# Reading a nanobody interface with FliS

The target is the flagellar secretion chaperone FliS from Burkholderiales: MFAPFRSQASAYGRVQVETSVSTADPHALVLMLFDGALSAIATARGALQRQDIEAKGHSIGKAVRIVEEGLRGGLNPAGGELASNLNNLYVYINGRLTHANLRNDDAALQECHDLLSGLRDAWTRMQTPQQNAA

The starting binder is a nanobody: QVQLVESGGGVVQPGRSLRLSCAASGFIFSNGFMGWYRQAPGKQRELVARIVDLIDSTNYADSVKGRFTISRDNSKNTMYLQMNSLKPEDTAVYYCAALRVGALFPAEIYWGQGTQVTVSS

Co-folded model of the target and the binder:
Amino acid sequence: MFAPFRSQASAYGRVQVETSVSTADPHALVLMLFDGALSAIATARGALQRQDIEAKGHSIGKAVRIVEEGLRGGLNPAGGELASNLNNLYVYINGRLTHANLRNDDAALQECHDLLSGLRDAWTRMQTPQQNAA
Amino acid sequence: QVQLVESGGGVVQPGRSLRLSCAASGFIFSNGFMGWYRQAPGKQRELVARIVDLIDSTNYADSVKGRFTISRDNSKNTMYLQMNSLKPEDTAVYYCAALRVGALFPAEIYWGQGTQVTVSS
């Protein structure tokens, strides 16, 4: 019935079309994913602190989905070494989130939050004049 | 190939409601951004509502907040725009859009053909 998302998403290099007709702001949409993941981790930390293990698990699960499906799944393989390094970092973060879920490890949640916050800040600074011309 | 097909447009009196549908084929929405845009004659296309299902986030243009509701039905691979308390200013062609973002290089945006909404007394 359907083609795999991966086979379609990464093949399109239509920057020319995006700059001429796009009314979406892809940079802002990626920021929403970072903020969603950070919010889910913060919620998990609060739930863990009050010993609400069920809510903690739900919130960590949400964070893992956002990082895996949204951030890692949205990487352009043509982005070379930077894309490869980001992929490896997202794999690491998902492993640490999974560990934190199994072991109720708040320090691991803090580590993931700090890493994602740093990536979000770097992503914000990548907003160039070309992005504004879109 | 991703295809988006809008339906549900029409002519209605002010104060009435319409529900727009956007049926998608060619990929699943699980990690995509989707939205409704509109374009009135002589005006630029503007964002009306956007949904990011992965993070349970919706956003609306100020002009439609409280009147319009965007939603998604994953079982039907369909996005909806419920438009209540319609005003003549809402008259436009409404477009469904889907966006796949790439963190480093070009996002792709897919547009439907549009459906006309006319609000007149």
């Amino acid at each position: 019935m359907f083609a795999p998302f991966r086979s379609q998403a990464s093949a399109y290099g239509r920057v020319q079309v995006e700059t001429s007709v796009s009314t979406a702001d892809p940079h802002a949409l990626v920021l929403m994913l970072f903020d969603g993941a950070l919010s889910a981790i913060a919620t998990a930390r609060g739930a863990l602190q009050r010993q609400d293990i069920e809510a903690k698990g739900h919130s960590i699960g949400k964070a893992v989905r956002i990082v895996e499906e949204g951030l890692r799944g949205g990487l352009n393989p043509a982005g070379g070494e930077l894309a490869s390094n980001l992929n490896n970092l997202y794999v690491y973060i998902n492993g640490r989130l999974t560990h934190a879920n199994l072991r109720n490890d708040d320090a691991a949640l803090q580590e993931c939050h700090d890493l994602l916050s740093g990536l979000r800040d770097a992503w914000t600074r990548m907003q160039t004049p070309q992005q504004n011309a879109a | 190939q991703v295809q988006l097909v809008e339906s549900g447009g029409g002519v209605v009196q002010p104060g009435r409601s319409l529900r727009l549908s956007c049926a998608a084929s060619g990929f699943i929405f699980s990690n995509g951004f989707m939205g409704w845009y509109r374009q009135a004659p002589g005006k630029q296309r503007e964002l009306v509502a956007r949904i990011v299902d992965l993070i349970d986030s919706t956003n609306y243009a100020d002009s439609v907040k409280g009147r319009f509701t965007i939603s998604r039905d994953n079982s039907k691979n369909t996005m909806y725009l419920q438009m209540n308390s319609l005003k003549p200013e809402d008259t436009a062609v409404y477009y469904c859009a889907a966006l796949r973002v790439g963190a480093l290089f070009p996002a792709e945006i897919y547009w439907g053909q549009g459906t006309q909404v006319t609000v007149s007394s």

The site is mostly helical. The nanobody's CDR1 and CDR2 loops meet target Leu29, Met32, Leu33 and Ile66, beside charged Lys62, Arg65 and Glu69, while CDR3 reaches target Pro26, Asn76, Leu82, Leu86 and Trp123. Numbering runs sequentially along each chain and follows no antibody scheme.

All structures and binding effects here are computed, not measured. Each mutant is compared with the parent sequence, the best design so far, which is replaced only when predicted binding improves.

## Around the three binding loops

What does F33A do in CDR1?

Prediction: Binding is expected to stay about the same, so Phe33 stays. Alanine keeps the contact with target Leu29 but loses Leu33, and a shift in pose separates binder Val52 from target Met32.

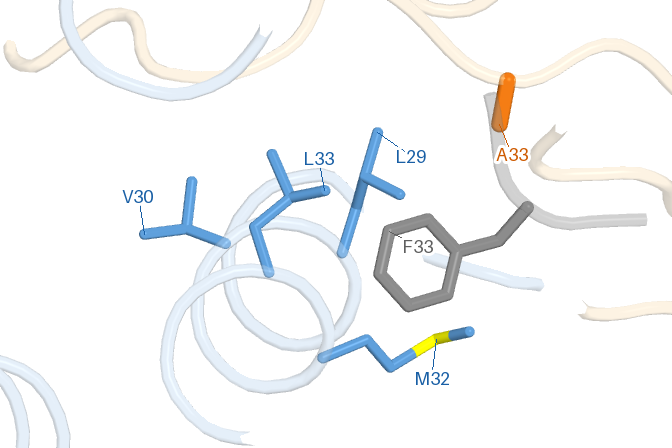
F33A near target Leu29 and Leu33, with the old side chain gray, the new one orange and target residues blue. Dashes in these pictures mark polar contacts in a single prediction; only those that persist from model to model count as bonds in the text.

How does the CDR3 charge reversal E108R fare?

Prediction: This mutant is predicted to bind more weakly. Binder Glu108 has no stable target contact, and the mutant cannot be placed reliably, so contacts do not explain the loss.

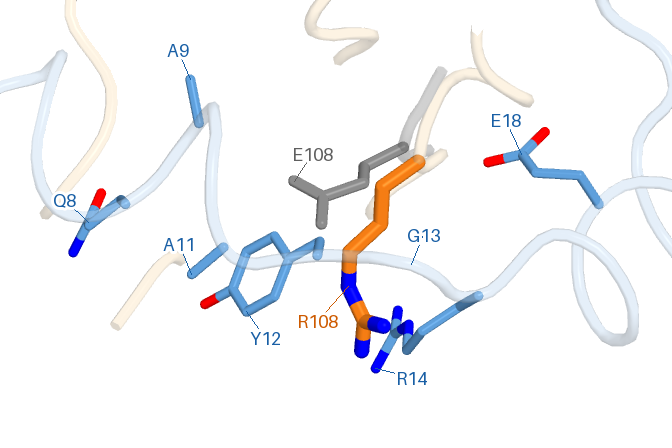
E108R overlaid on the parent's pose, near target Tyr12, Arg14 and Glu18.

What follows from V52W in CDR2?

Prediction: The substitution is predicted to weaken binding. Binder Val52 rests against target Met32, whereas tryptophan leaves the pose uncertain. Its large ring may not fit beside this helix.

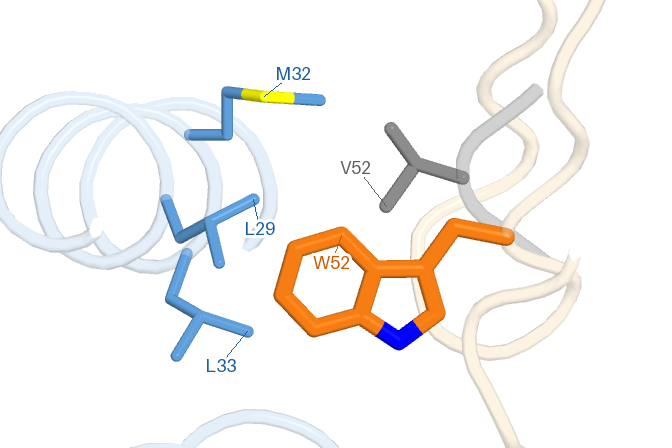
V52W beside target Leu29, Met32 and Leu33.

What happens when L99E adds a charge to CDR3?

Prediction: Computed binding hardly changes. Binder Leu99 lies against target Leu29, while glutamate only grazes Ala24 and Leu29. The pose shifts and binder Val52 leaves target Met32, suggesting that neither packing contact is essential here.

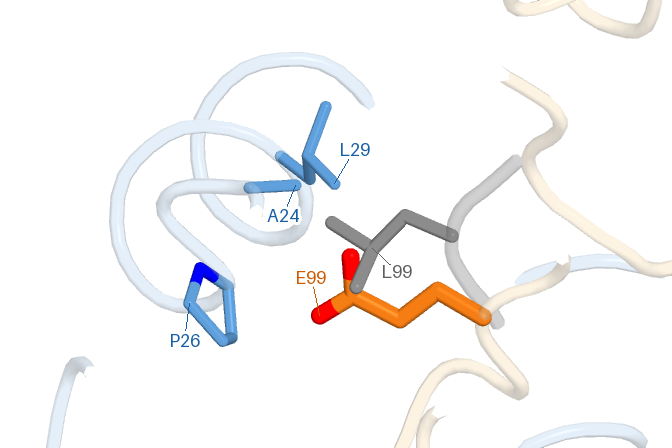
L99E near target Ala24, Pro26 and Leu29.

How does I55Y+L104M, spanning CDR2 and CDR3, compare?

Prediction: The pair is predicted to weaken binding. In the parent sequence, Ile55 meets target Met32 and Ile66, and Leu104 meets target Leu82 and Leu86. The mutant has no dependable pose, and either substitution could be disturbing this nonpolar packing.

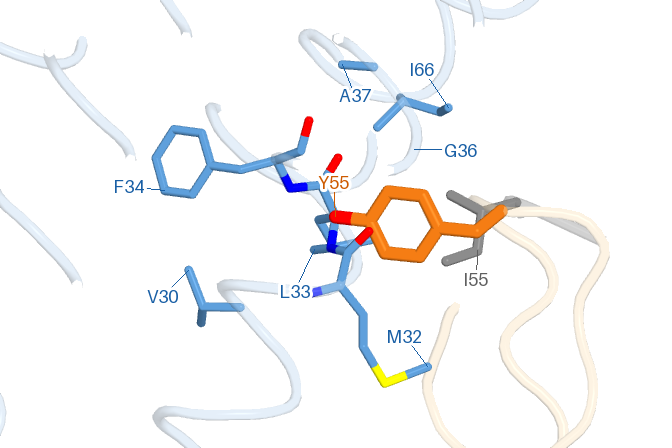
I55Y overlaid on the parent's pose, near target Met32, Leu33 and Ile66.

What does I28L, an exchange of isomers in CDR1, do?

Prediction: The mutant is predicted to bind more weakly. Binder Ile28 has no regular partner on the target and the mutant's placement is uncertain, leaving the cause unexplained.

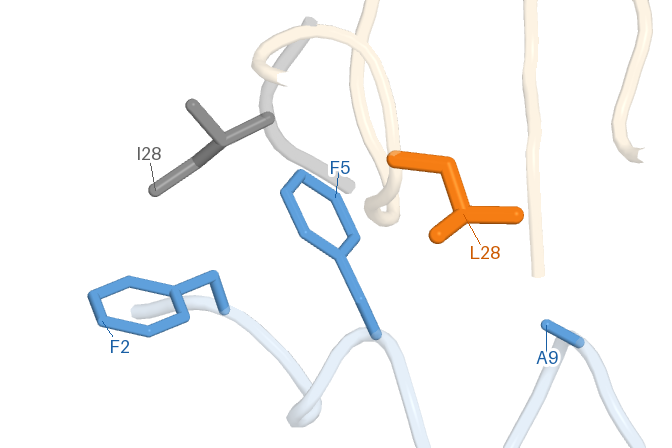
I28L overlaid on the parent's pose, near target Phe2, Phe5 and Ala9.

## The middle of CDR3 and its counterpart in CDR2

What is the effect of A103L+P106L in CDR3?

Prediction: Together they are predicted to weaken binding. Binder Ala103 touches target Trp123, while Pro106 has no lasting contact, and the mutant yields no reliable pose. Leucine may fit poorly at 103, or losing proline may loosen the loop.

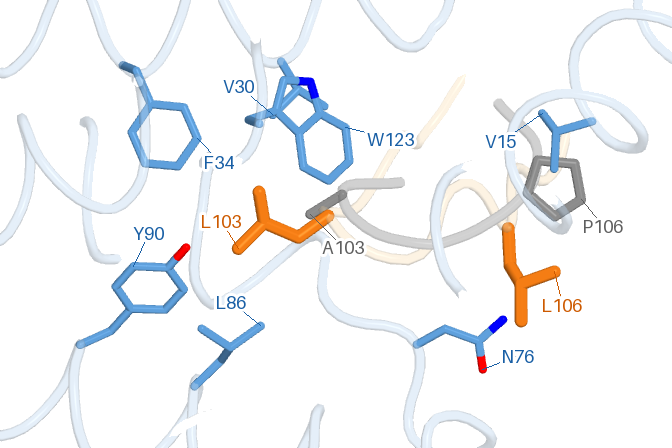
A103L+P106L with target Val30, Asn76, Leu86 and Trp123.

What about A103I alone?

Prediction: This mutant is predicted to bind more tightly and becomes the parent sequence. Ile103 keeps target Trp123, adds Val30, Leu71 and Leu75, and forms a backbone-to-backbone hydrogen bond with Gly74. The branched side chain appears to fill a hydrophobic pocket that alanine only reaches. As the pose shifts, binder Asn31 gains target Gly70 and binder Val52 loses target Met32.

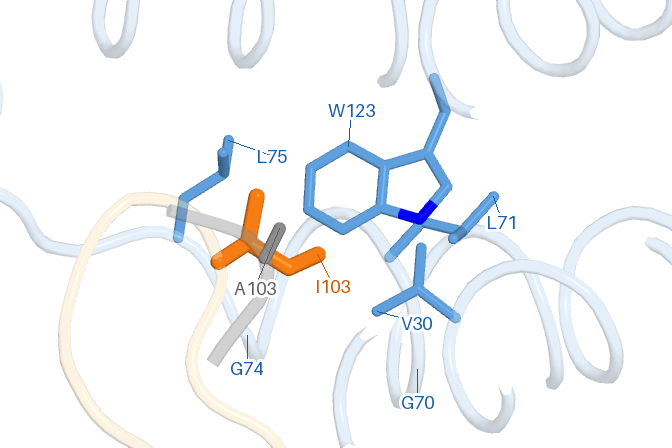
A103I among target Val30, Leu71, Gly74, Leu75 and Trp123.

How does L54S+I103E, in CDR2 and CDR3, fare?

Prediction: It is predicted to bind far more weakly. In the parent sequence, Leu54 lies against target Arg65, Ile66 and Glu69, and Ile103 occupies the pocket. No trustworthy pose emerges for the mutant. Burying glutamate and losing leucine's packing could both be costly, but their effects cannot be separated.

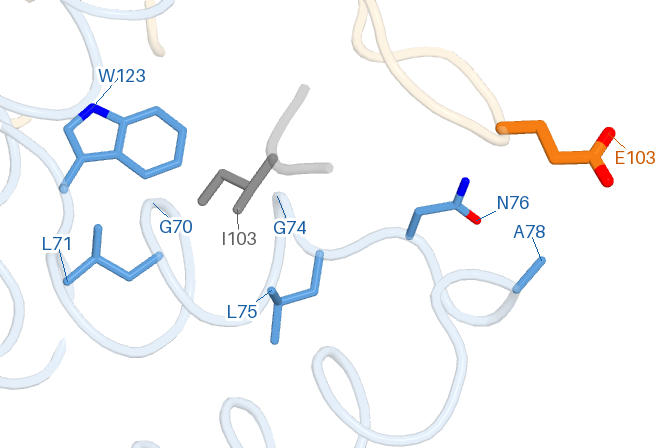
I103E overlaid on the parent's pose, near target Leu71, Leu75 and Trp123.

What does L54W do?

Prediction: Tryptophan is predicted to weaken binding greatly. Leucine's fit against target Arg65, Ile66 and Glu69 gives way to an uncertain pose, perhaps because the ring is too bulky for this helix face.

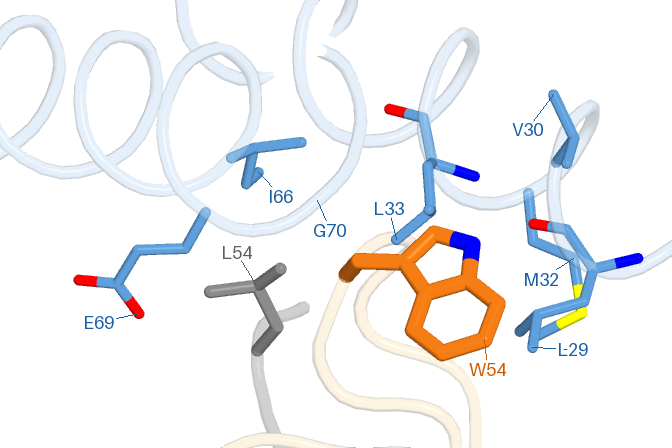
L54W overlaid on the parent's pose, near target Leu33, Ile66 and Glu69.

## Along CDR3 and CDR1

What comes of F105G+I109Q in CDR3?

Prediction: The pair is predicted to strengthen binding, and both substitutions carry forward. Binder Phe105 leans on target Leu75 and Asn76, whereas glycine only brushes Asn76. Neither residue at 109 makes a stable contact. The pose shifts, and binder Asn31 loses target Gly70. These contacts do not explain the gain, which could come from a freer backbone at 105 or a more polar surface at 109.

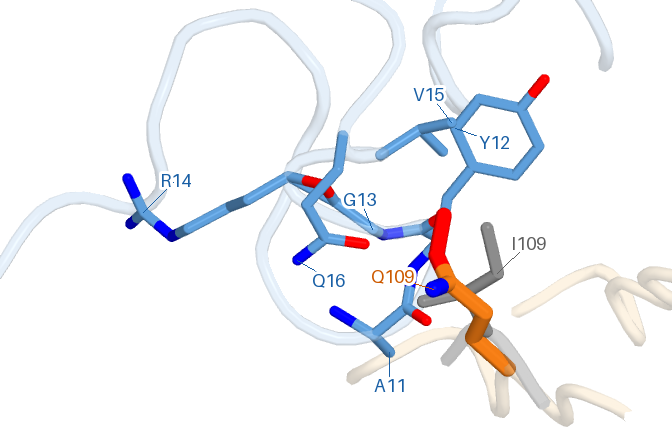
I109Q near target Tyr12, Arg14 and Val15, with the earlier binder overlaid on the new pose.

How does S30K in CDR1 compare?

Prediction: Modelled binding is about the same, so Ser30 stays. Lysine lies against target Glu69, which serine only skims, but the opposite charges form no salt bridge.

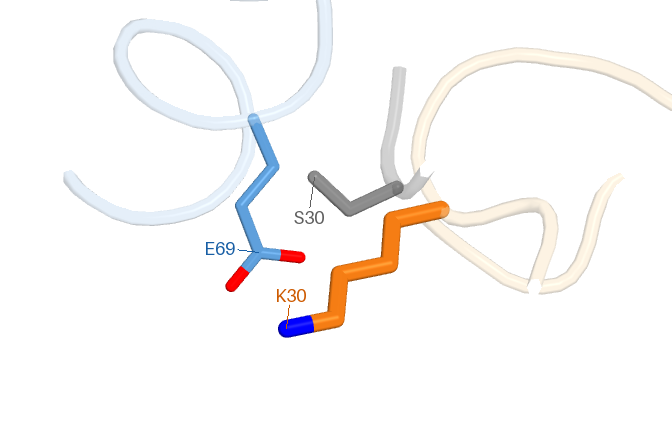
S30K beside target Glu69.

What does L99I change in CDR3?

Prediction: Binding is expected to hold level, and Leu99 stays. A light touch on target Leu29 gives way to packing against Ala24. Together with L99E, this suggests a tolerant position.

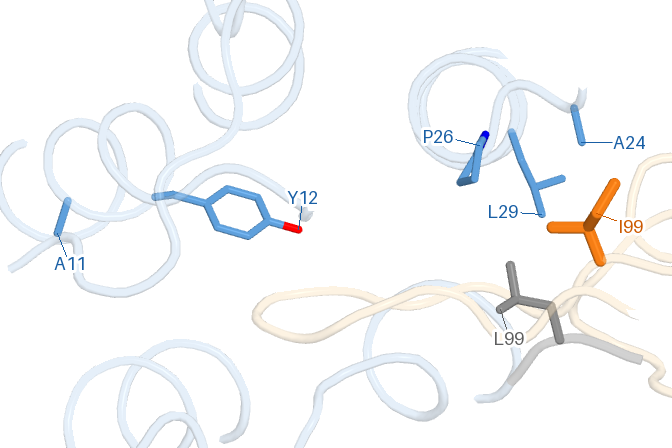
L99I near target Ala24, Pro26 and Leu29.

What happens with G105H?

Prediction: The mutant is predicted to bind more weakly. Histidine packs against target Asn76, which glycine only brushes, and hydrogen bonds to the Gly74 backbone. In the shifted pose, binder Leu104 also gains a backbone hydrogen bond to target Asn76. More contacts need not mean a better design, and the loop may simply favor glycine's flexibility.

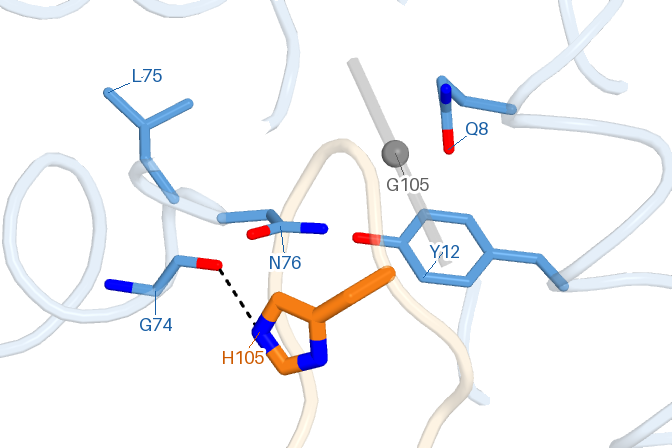
G105H near target Gly74, Leu75 and Asn76.

What does F33A do in the current parent sequence?

Prediction: It is now predicted to strengthen binding greatly, and it carries forward. Alanine again keeps target Leu29 and loses Leu33. This time the shift lets binder Ser30 pack against and hydrogen bond with target Glu69, while binder Leu99 gains target Ala24. Removing the ring may let the altered CDR3 settle better, which would explain why the same substitution is neutral in the starting design.

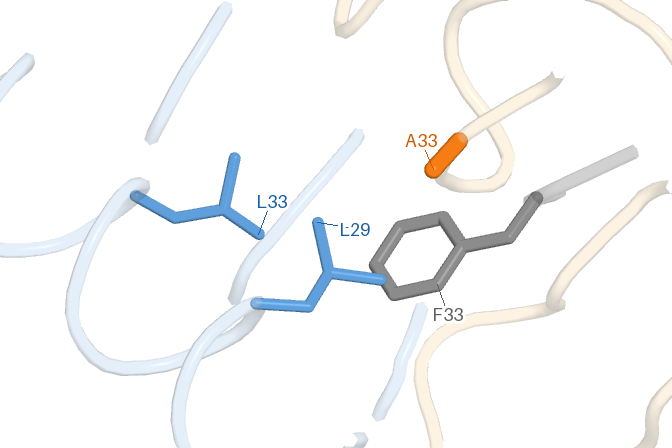
F33A beside target Leu29 and Leu33.

## Facing target Glu69 and the Asn76 loop

What is the effect of G102K in CDR3?

Prediction: Computed binding is essentially unchanged, so Gly102 stays. Glycine skims target Val30, Gly74 and Trp123, while lysine rests on Asn76. Binder Asp53 gains a salt bridge with target Arg65, and binder Leu104 a backbone hydrogen bond to target Asn76, without net benefit.

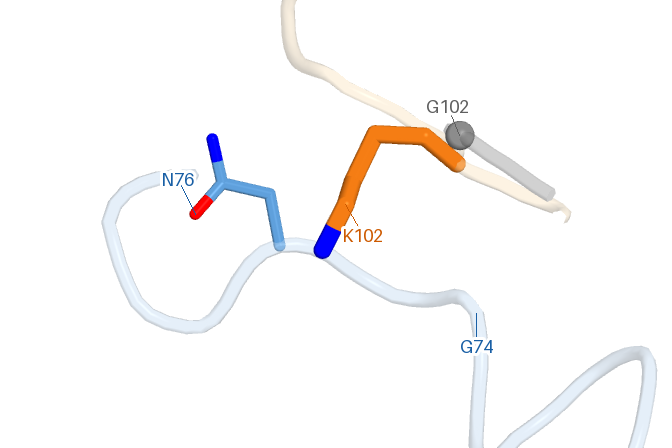
G102K near target Gly74 and Asn76.

How does L54K in CDR2 fare?

Prediction: This mutant is predicted to bind far more weakly. Leucine contacts target Leu33, Arg65, Ile66 and Glu69. Lysine keeps only the last two, adding a salt bridge with Glu69. Binder Val52 gains target Met32, but binder Ser30 and Ile55 lose packing against target Glu69 and Leu33, respectively. The charge pair apparently cannot replace leucine's nonpolar fit.

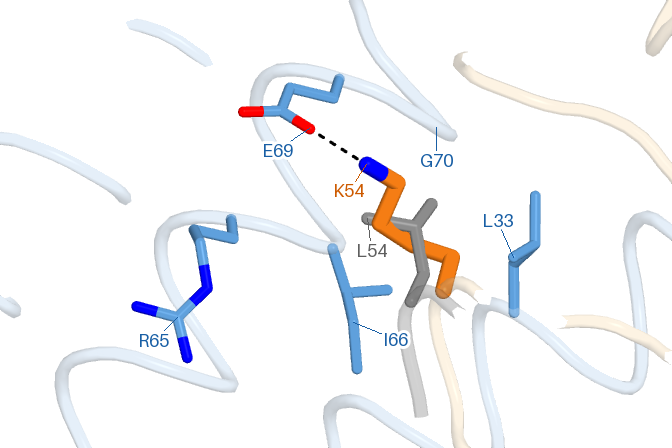
L54K among target Leu33, Arg65, Ile66 and Glu69.

What does P106T do in CDR3?

Prediction: Binding is expected to be about the same, and Pro106 stays. Both residues only graze target Asn76, so the proline ring seems dispensable in this parent sequence.

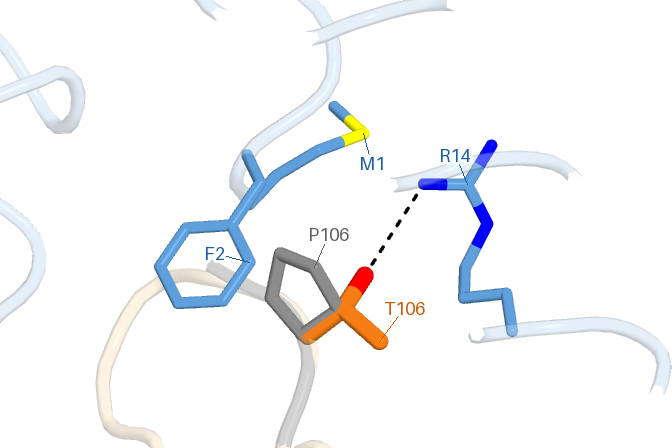
P106T near target Met1, Phe2 and Arg14, with the earlier binder overlaid on the new pose.

## The whole interface

The best design carries F33A+A103I+F105G+I109Q. Its interface is modelled with confidence, and it is predicted to bind far more tightly than the start.

Its sequence is: QVQLVESGGGVVQPGRSLRLSCAASGFIFSNGAMGWYRQAPGKQRELVARIVDLIDSTNYADSVKGRFTISRDNSKNTMYLQMNSLKPEDTAVYYCAALRVGILGPAEQYWGQGTQVTVSS

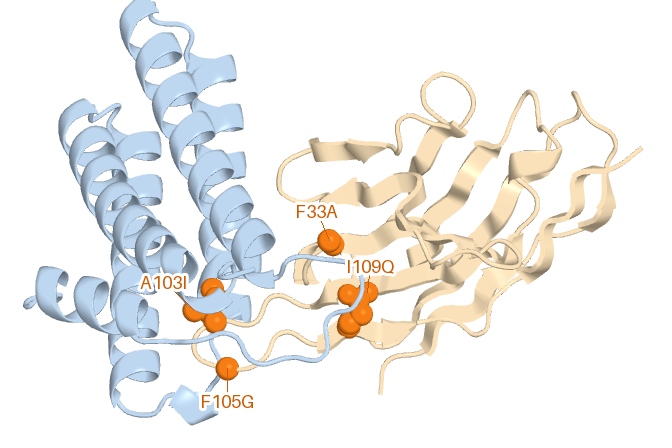
The final complex, with the target pale blue, the binder pale orange and side chains that differ from the start as orange spheres.

The predictions favor two aliphatic anchors on the binder. Ile103 fills the pocket formed by target Val30, Leu71, Leu75 and Trp123, while its backbone hydrogen bonds to those of Gly74 and Asn76. Leu54 fits against target Leu33, Arg65, Ile66 and Glu69. Binder Ile55, Val101 and Leu104 extend the nonpolar surface, and Asp56 pairs with target Lys62, though none of these four is tested alone.

Around the anchors, the predictions favor small binder residues: alanine at 33 once CDR3 carries its substitutions, and glycine over histidine at 105. Positions 30, 99, 102 and 106 tolerate the single substitutions tried.

The predictions disfavor tryptophan at 52 or 54, lysine at 54, and the pairs L54S+I103E, I55Y+L104M and A103L+P106L. They also disfavor I28L and E108R, for reasons the contacts do not reveal. On this surface, well-sized nonpolar side chains appear to count for more than added bulk or extra salt bridges.